A lone tryptophan, the only aromatic residue at the site, sits on a strand of a nuclear transport factor 2 family protein from Oceanospirillaceae. The rest of the site is made up of the target's N-terminal tail, the start of a helix, and two loops with their adjoining strands.

Target sequence: MNITQPLRTDIEGACIRLVLDAVHAVDQQIYRDFADCFSADGLLYRPGQSEPLRGPAAILDAYESRPASRMTRHICTNMRVDIHSVTSSTVYSYVQLYAKDLSDADSSSAPALKVGEFEDHCVCQNGRWLIAERKARFVM

The starting design is a 64-residue minibinder with two helices: QATDEERRELLEELYEELKSAIEDFKEAFEEFKKSGGTKKSREDFNDSVRQLQYLLRALARLLA

Modelled complex:
């Protein structure tokens, strides 16, 4: 192991943890924590929308309007990290999004499933890794 | 060889980021003094310190 490998491992781990923390927060409906995963000028491109949400305040506002009865689970796998610098990386993730509205009486219905990808440009600012740009899209 | 070139490139980039972070720290400290220690100026100063701490830890890891 060369002198740079421990640093690369630390950056990779921090960026993977950031992406996983963000999906955990949104799935637990802790929308403040989800929004705070983004940098101050962070951009969130949602599937099928050409205009991004800009910054944590806009992200929080958009996600707080979701009905509490709608349950989601984002299962992120096959994650790869491209490190650009000590303060800049891109994380690529496959995502399985399961969703169901628990207010319905039909307990026999399967959750809806969408398969997509995240491309997350992450930056280290103020000593903390944050998502500067998320491009989210469905692929099947 | 490739590892030495990668380390040298990382050191050069880290040095440039440290220079920028030091300038941010100096500016934030002067604003903190000038403002009399407002909440915003104190938060900005603390933020600049946190970035320096991260970069110095990265430097220590790179040189270890």
């Amino acid at each position: 192991m060369n002198i740079t490998q421990p640093l690369r491992t630390d950056i990779e781990g921090a960026c993977i943890r950031l992406v996983l923390d963000a999906v955990h927060a949104v799935d637990q409906q802790i929308y403040r924590d989800f929004a705070d995963c983004f940098s101050a000028d962070g951009l969130l491109y949602r599937p099928g929308q050409s205009e991004p949400l800009r910054g944590p305040a806009a992200i929080l506002d958009a996600y707080e309007s979701r009905p509490a009865s709608r349950m989601t689970r984002h299962i992120c796998t096959n994650m790869r990290v491209d490190i650009h610098s000590v303060t800049s990386s891109t994380v690529y993730s496959y995502v399985q999004l399961y969703a169901k509205d628990l207010s319905d009486a039909d307990s026999s219905s399967a959750p809806a499933l969408k398969v997509g990808e995240f491309e997350d440009h992450c930056v280290c600012q103020n000593g903390r890794w944050l998502i500067a740009e998320r491009k989210a899209r469905f692929v099947m | 060889q490739a590892t030495d070139e990668e380390r040298r490139e990382l050191l050069e980039e880290l040095y440039e980021e440290l220079k920028s972070a030091i300038e941010d720290f100096k500016e934030a400290f002067e604003e903190f003094k000038k403002s009399g220690g407002t909440k915003k100026s104190r938060e900005d100063f603390n933020d600049s310190v946190r970035q320096l701490q991260y970069l110095l830890r990265a430097l220590a890891r790179l040189l270890a």

Binder helix 1 lies against the target's tail at Ile3 and Thr4 and its loop at Val86 and Thr87. Helix 2 reaches from the target's Asn126 loop to its Asp10. Every structure and binding effect described here comes from computational prediction, with nothing measured at the bench. Each candidate is made from the best design so far, called the incumbent.

## Candidate 1: A2I/K26I/Q51M

A2I/K26I/Q51M is expected to enhance affinity and becomes the incumbent. Near the binder's N terminus, Ile2 rests against target Asn2 and Ile3, where alanine had no lasting contact. On helix 2, Met51 trades glutamine's hydrogen bonds to the backbone of target Cys124, Asn126 and Gly127 for packing against Asn126. Binder position 26 stays off the interface.

Contacts along the tail also shift: binder Glu6 gains a hydrogen bond to target Asn2, binder Leu10 exchanges Thr4 for Met1, and binder Arg7 lets go. A better fit to the tail may explain the gain, though no single substitution can be credited.

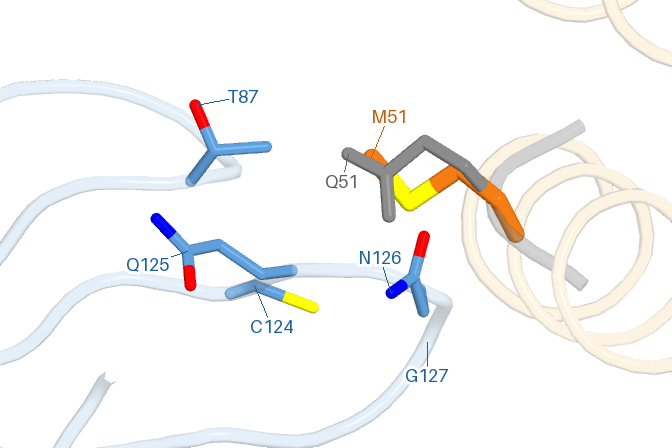
Q51M beside target Cys124, Asn126 and Gly127, with the old side chain in gray, the new one in orange and target residues in blue. Here and below, any dashes link polar atoms that lie close in one sampled model; the text follows the consensus of the predictions, so the two can differ.

## Candidate 2: L10Y/E13D/E17Y

L10Y/E13D/E17Y is expected to reduce affinity sharply and is dropped. In the incumbent's helix 1, Leu10 nestles against target Met1 and Ile3, Glu13 meets Ser85, and Glu17 grazes Val86 and Thr87. The variant cannot be placed reliably on the target. Two bulky tyrosines may crowd this face.

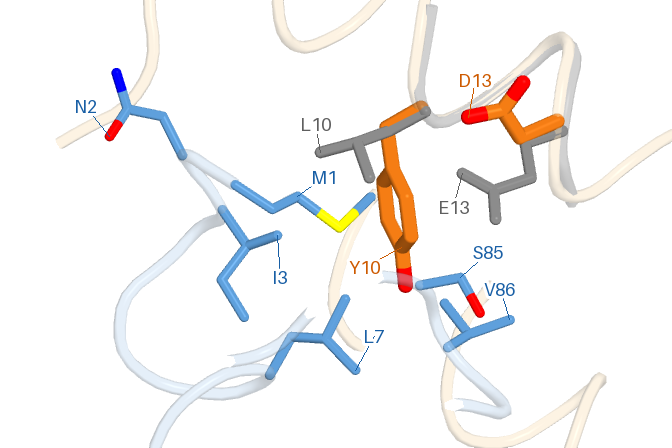
L10Y and E13D laid onto the incumbent's pose, near target Met1, Ile3 and Ser85.

## Candidate 3: E17L/A64Q

With E17L/A64Q, affinity is expected to rise, and both substitutions carry forward. Binder Leu17 only brushes target Val86 and Thr87, as glutamate did, while the C-terminal Gln64 makes a new, faint contact with target Pro6. Elsewhere, binder Ile2 picks up target Thr4, and binder Tyr54 loses a hydrogen bond to the target's tryptophan, Trp129. These small shifts do not clearly explain the gain.

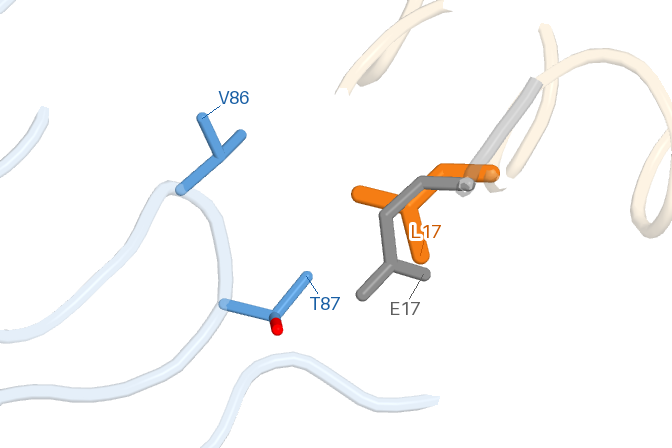
E17L beside target Val86 and Thr87.

## Candidate 4: Y54D/A58W

Y54D/A58W is expected to reduce affinity greatly, so the incumbent stays. On helix 2, Tyr54 hydrogen-bonds to the backbone of target Val86 and lays its ring against Cys124 and Trp129, while Ala58 just reaches target Leu7. No dependable binding arrangement emerges for the variant. Aspartate probably cannot replace the ring's reach or surface, and a rigid tryptophan may fit poorly a turn away.

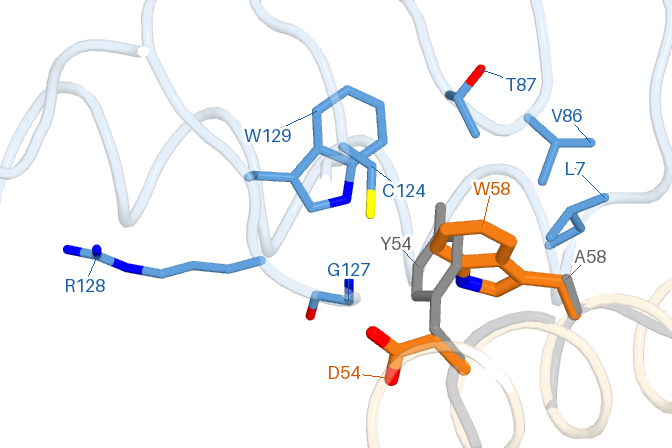
Y54D and A58W laid onto the incumbent's pose, near target Leu7, Val86, Cys124 and Trp129.

## Candidate 5: E6L/L14Y/L62Y

For E6L/L14Y/L62Y, the prediction is a steep loss of affinity, and none of it is kept. Leucine's side chain cannot reproduce the hydrogen bond from binder Glu6 to target Asn2. The tyrosines replace smaller leucines, one seated on target Val86 and one skimming Thr4. Lost bonding or crowding could be responsible, but the modelled complex is too uncertain to tell.

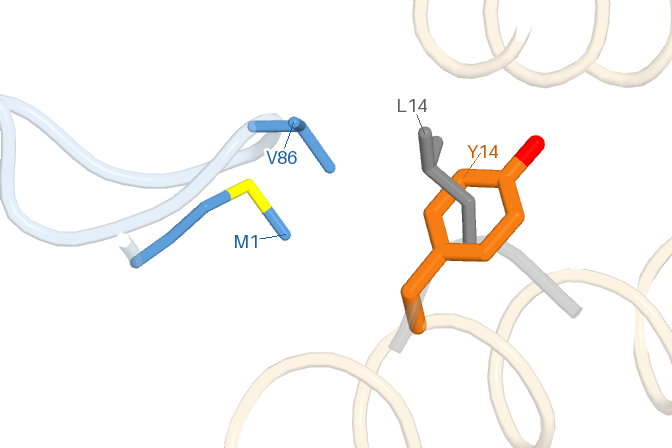
L14Y beside target Met1 and Val86.

## Candidate 6: E13T/R50L

E13T/R50L is expected to reduce affinity and is set aside. Binder Arg50 lies along target Asn126 and Gly127, which leucine hardly reaches. Binder Thr13 loses glutamate's light contact with target Met1, Ser85 and Val86. Both replacements are shorter, so lost reach is a plausible cause.

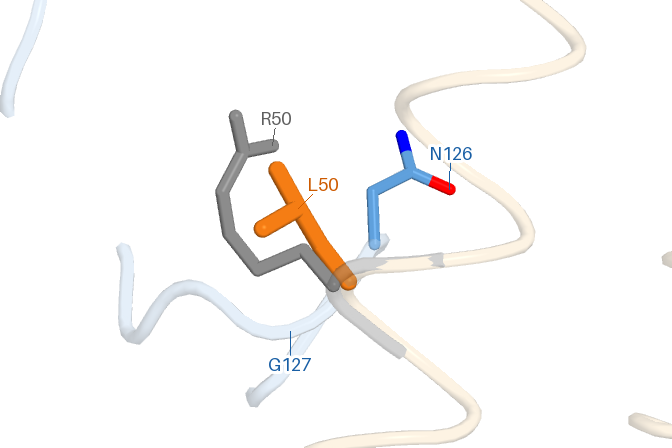
R50L beside target Asn126 and Gly127.

## Candidate 7: Y15L/S20K

Y15L/S20K is expected to enhance affinity, making this the new incumbent. Neither helix 1 position holds a stable contact with the target before or after. The one new feature, binder Arg50 approaching the like-charged target Arg128, would ordinarily be unfavorable, so the contacts leave this gain unexplained.

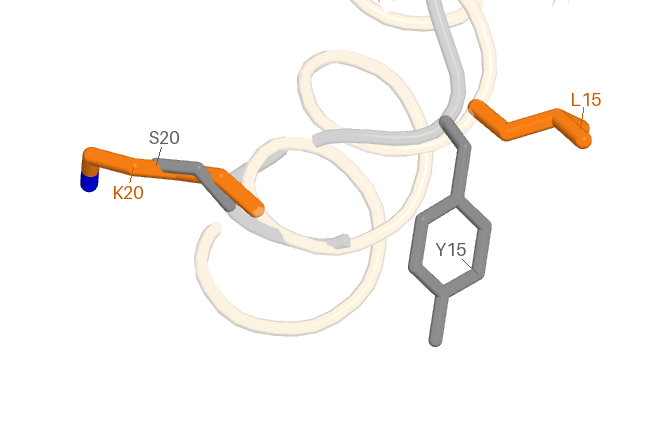
Y15L and S20K, with no target residue close enough to draw.

## Candidate 8: E6D/L62V

E6D/L62V brings an expected gain in affinity and is carried forward. The shorter Asp6 preserves the hydrogen bond and packing with target Asn2, while Val62, near the end of helix 2, lightly touches target Leu7 as well as Thr4.

Elsewhere, binder Glu13 settles against target Val86 and hydrogen-bonds to its backbone, binder Ile2 gains packing on Asn2, and binder Arg50 is no longer close to target Arg128. The smaller side chains may together let the helices seat better.

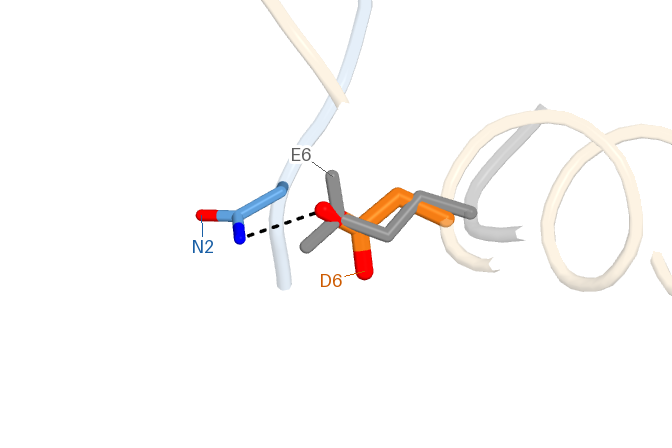
E6D beside target Asn2.

## Candidate 9: T38N/N46K

T38N/N46K is expected to leave affinity about the same, and the incumbent stands. Position 38 sits in the binder's connecting loop and position 46 on helix 2. Neither engages the target in either design, which fits the neutral result.

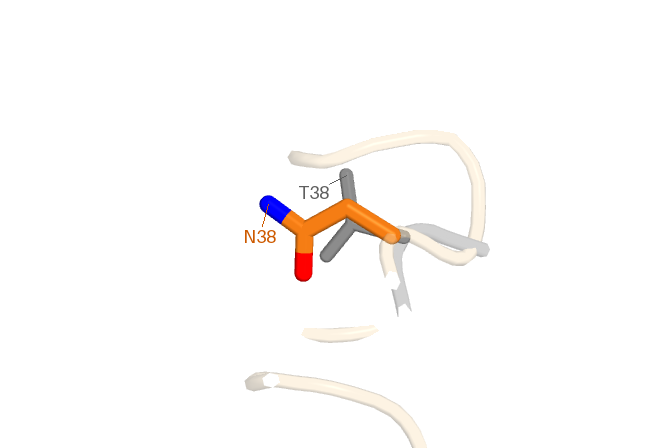
T38N, with no target residue close enough to draw.

## Candidate 10: L10K/Y54R

With L10K/Y54R, expected affinity falls heavily, and the pair is discarded. Binder Leu10 sits among target Met1, Ile3 and Leu7, and binder Tyr54 against Val86, Cys124 and Trp129. The variant has no trustworthy placement, plausibly because it brings positive charges to two largely nonpolar patches.

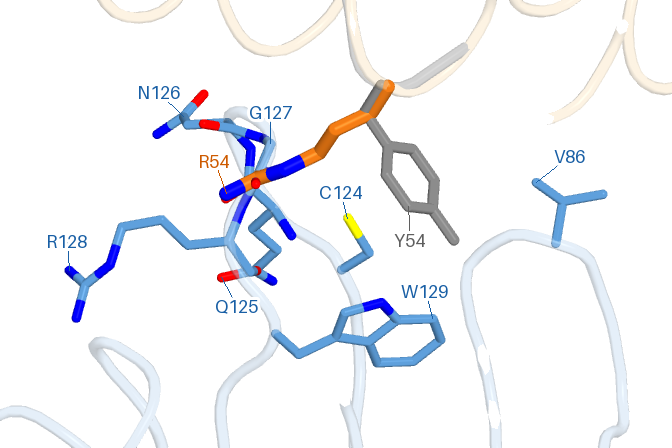
Y54R laid onto the incumbent's pose, near target Val86, Cys124, Arg128 and Trp129.

## Candidate 11: L10P/D47N/Y54F

L10P/D47N/Y54F is expected to reduce affinity markedly and goes no further. Binder Pro10 keeps only target Ile3 among leucine's partners. Binder Ile2 also loses its packing on target Asn2 and Ile3, and Asp6 its hydrogen bond, perhaps because proline distorts helix 1.

On helix 2, Asn47 still meets target Asn126. Phe54 stays against target Val86 and Cys124, but exchanges Trp129 for Gly127 and lacks the hydroxyl for the backbone hydrogen bond. The damage could come from either helix.

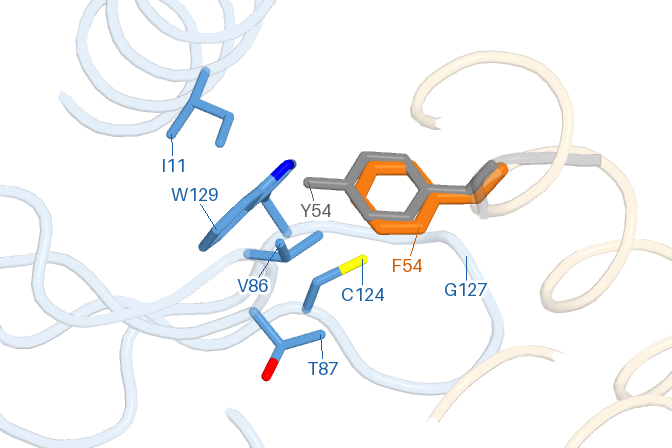
Y54F among target Val86, Cys124, Gly127 and Trp129.

## Candidate 12: S35T/E43K

S35T/E43K makes little difference to predicted affinity and is not adopted. Position 35 on helix 1 and position 43 on helix 2 have no persistent target partner before or after, which may be why even a charge reversal is tolerated.

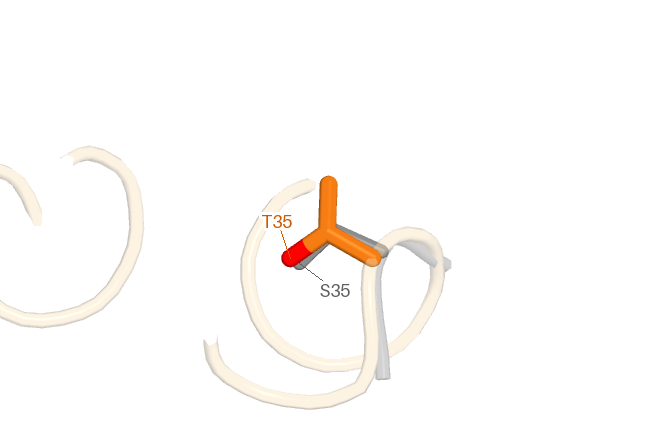
S35T, with no target residue close enough to draw.

## Candidate 13: D6L/A58Y

D6L/A58Y is expected to reduce affinity by a wide margin, leaving the incumbent in place. Leucine removes the carboxylate with which binder Asp6 bonds to target Asn2. Tyrosine puts a large ring where binder Ala58 grazes target Leu7 and Val86. The variant's position on the target is unresolved, and although the substitutions echo candidates 4 and 5, neither is tested alone.

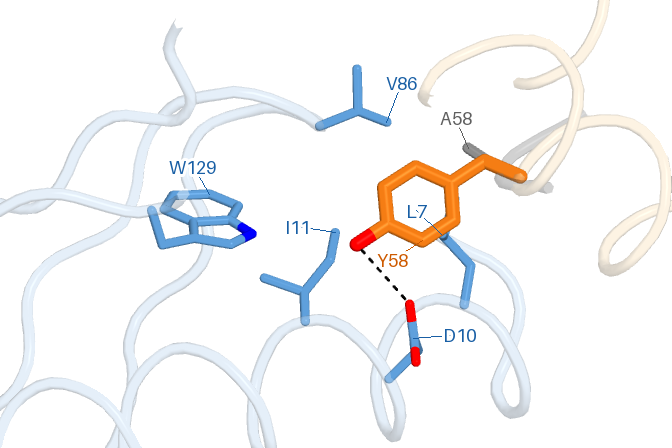
A58Y near target Leu7, Asp10, Ile11 and Val86.

## Candidate 14: L14V/L17R

After L14V/L17R, affinity is expected to hold roughly steady, so the incumbent remains. Binder Val14 retains only a trace of leucine's contact with target Val86, while binder Arg17 turns a glancing contact into packing and a hydrogen bond with target Thr87. The loss and gain may cancel.

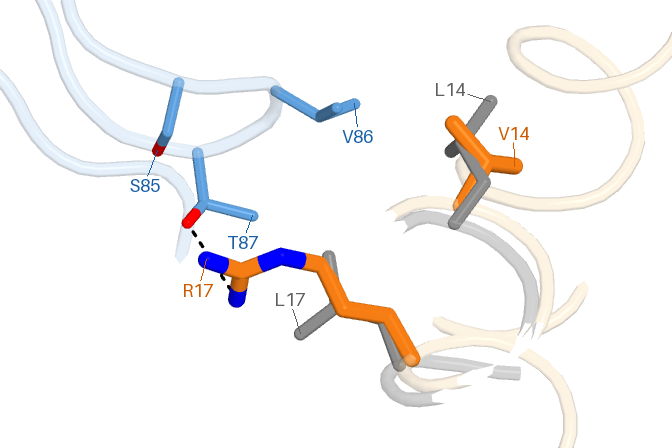
L17R and L14V beside target Ser85, Val86 and Thr87.

## Candidate 15: A58M/V62L

A58M/V62L leaves predicted affinity essentially unchanged and is not retained. Binder Met58 reaches beyond alanine to lie against target Leu7, Asp10 and Ile11, suggesting there is room for a larger, flexible side chain. Possibly offsetting this, binder Leu62 loses valine's touch on Leu7, binder Glu13 and Tyr54 lose their packing on target Val86, and Glu13 gives up its hydrogen bond there.

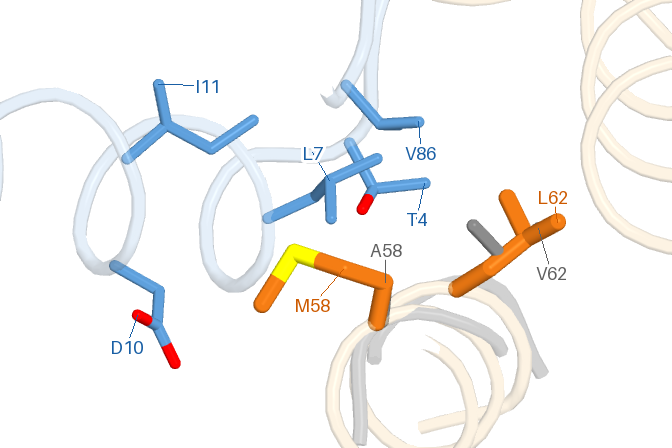
A58M and V62L near target Thr4, Leu7, Asp10 and Ile11.

## Candidate 16: L10F/R61S

L10F/R61S is expected to reduce affinity severely and is dropped. Binder Phe10 keeps leucine's partners and adds target Val86, but binder Glu13 and Leu14 lose their hold on that valine. On helix 2, Ser61 hydrogen-bonds to target Thr4, as Arg61 does through a backbone bond, yet forfeits the salt bridge to Asp10 and the packing along Pro6, Leu7 and Asp10. The missing arginine, displacement of neighbors by the ring, or both could account for the loss.

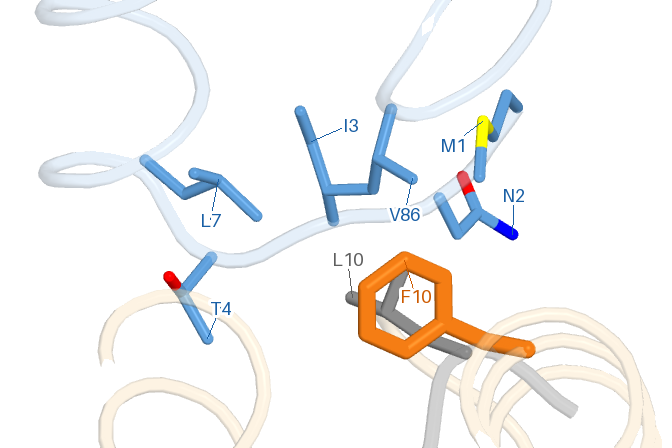
L10F among target Met1, Ile3, Leu7 and Val86.

## Candidate 17: R50Y/M51L/R57V

For R50Y/M51L/R57V, a large reduction in affinity is expected, and the incumbent holds. Binder Tyr50 only skims target Asn126 and Gly127, without arginine's hydrogen bond to the Asn126 backbone. Binder Leu51 keeps Asn126 but loses Gly127, and Val57 cannot form arginine's salt bridge to target Asp10. Binder Glu13 also leaves Val86. Although Tyr54 gains packing on target Gly127, this seems poor compensation for the lost polar bonds.

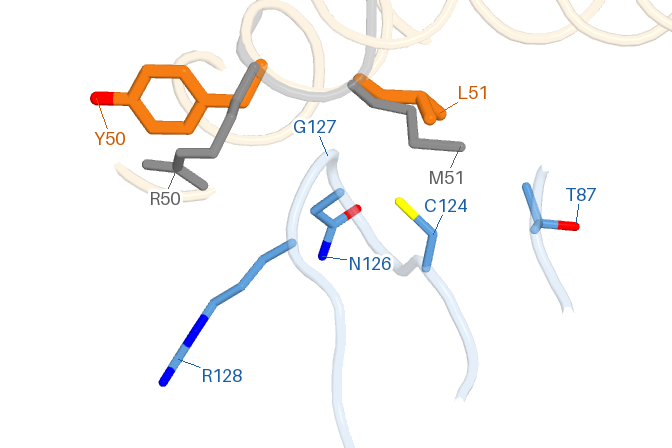
M51L and R50Y near target Asn126, Gly127 and Arg128.

## Candidate 18: M51V/R57Y

M51V/R57Y is expected to reduce affinity strongly and is not kept. No reliable complex is predicted, so the reasons must be inferred from the incumbent. A short, branched valine may miss target Asn126 and Gly127, which binder Met51 reaches, and an uncharged tyrosine cannot replace the salt bridge from binder Arg57 to target Asp10.

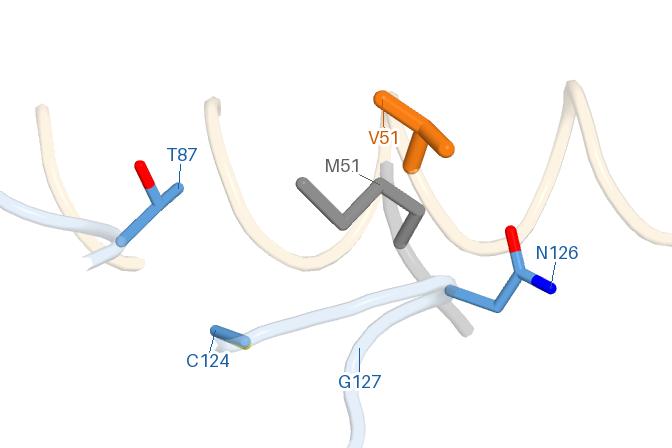
M51V beside target Cys124, Asn126 and Gly127.

## What this target wants

The best design overall is candidate 8, which carries A2I/E6D/Y15L/E17L/S20K/K26I/Q51M/L62V/A64Q. Its interface is modelled with confidence, and it is expected to bind far more strongly than the start.

Final sequence: QITDEDRRELLEELLELLKKAIEDFIEAFEEFKKSGGTKKSREDFNDSVRMLQYLLRALARVLQ

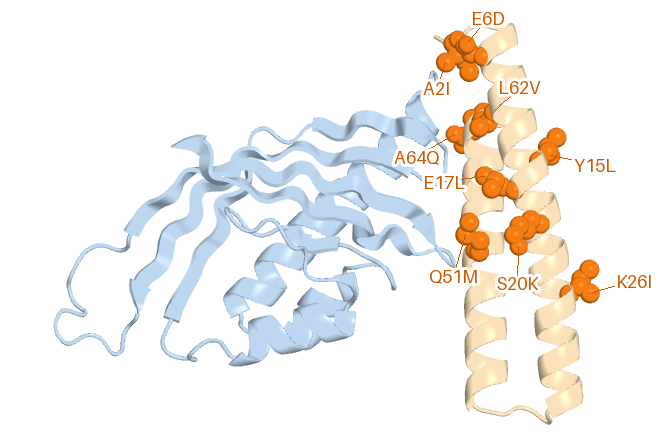
The whole final complex, with the target in pale blue, the binder in pale orange and side chains that differ from the start as orange spheres.

Along the target's tail, the predictions favor a binder with nonpolar Ile2 and Leu10 and a hydrogen-bonding side chain such as Asp6. Target Val86 is held by binder Glu13, Leu14 and Tyr54. Tyrosine suits that spot because its hydroxyl can reach the Val86 backbone while its ring meets Cys124 and Trp129. At the target's Asn126 loop, the long side chains of binder Arg50 and Met51 are favored, with Asp47 alongside. Opposite target Asp10, the preference is for positive charge, supplied by Arg57 and Arg61.

The predictions disfavor designs that remove those arginines or Tyr54, replace Leu10 with a charged, aromatic or helix-breaking residue, put leucine at binder position 6, or add rings at 14 or 58. Because these substitutions all arrive in combination, each warning is provisional. Methionine at 58 appears tolerated, as do polar swaps away from the interface at 35, 38, 43 and 46.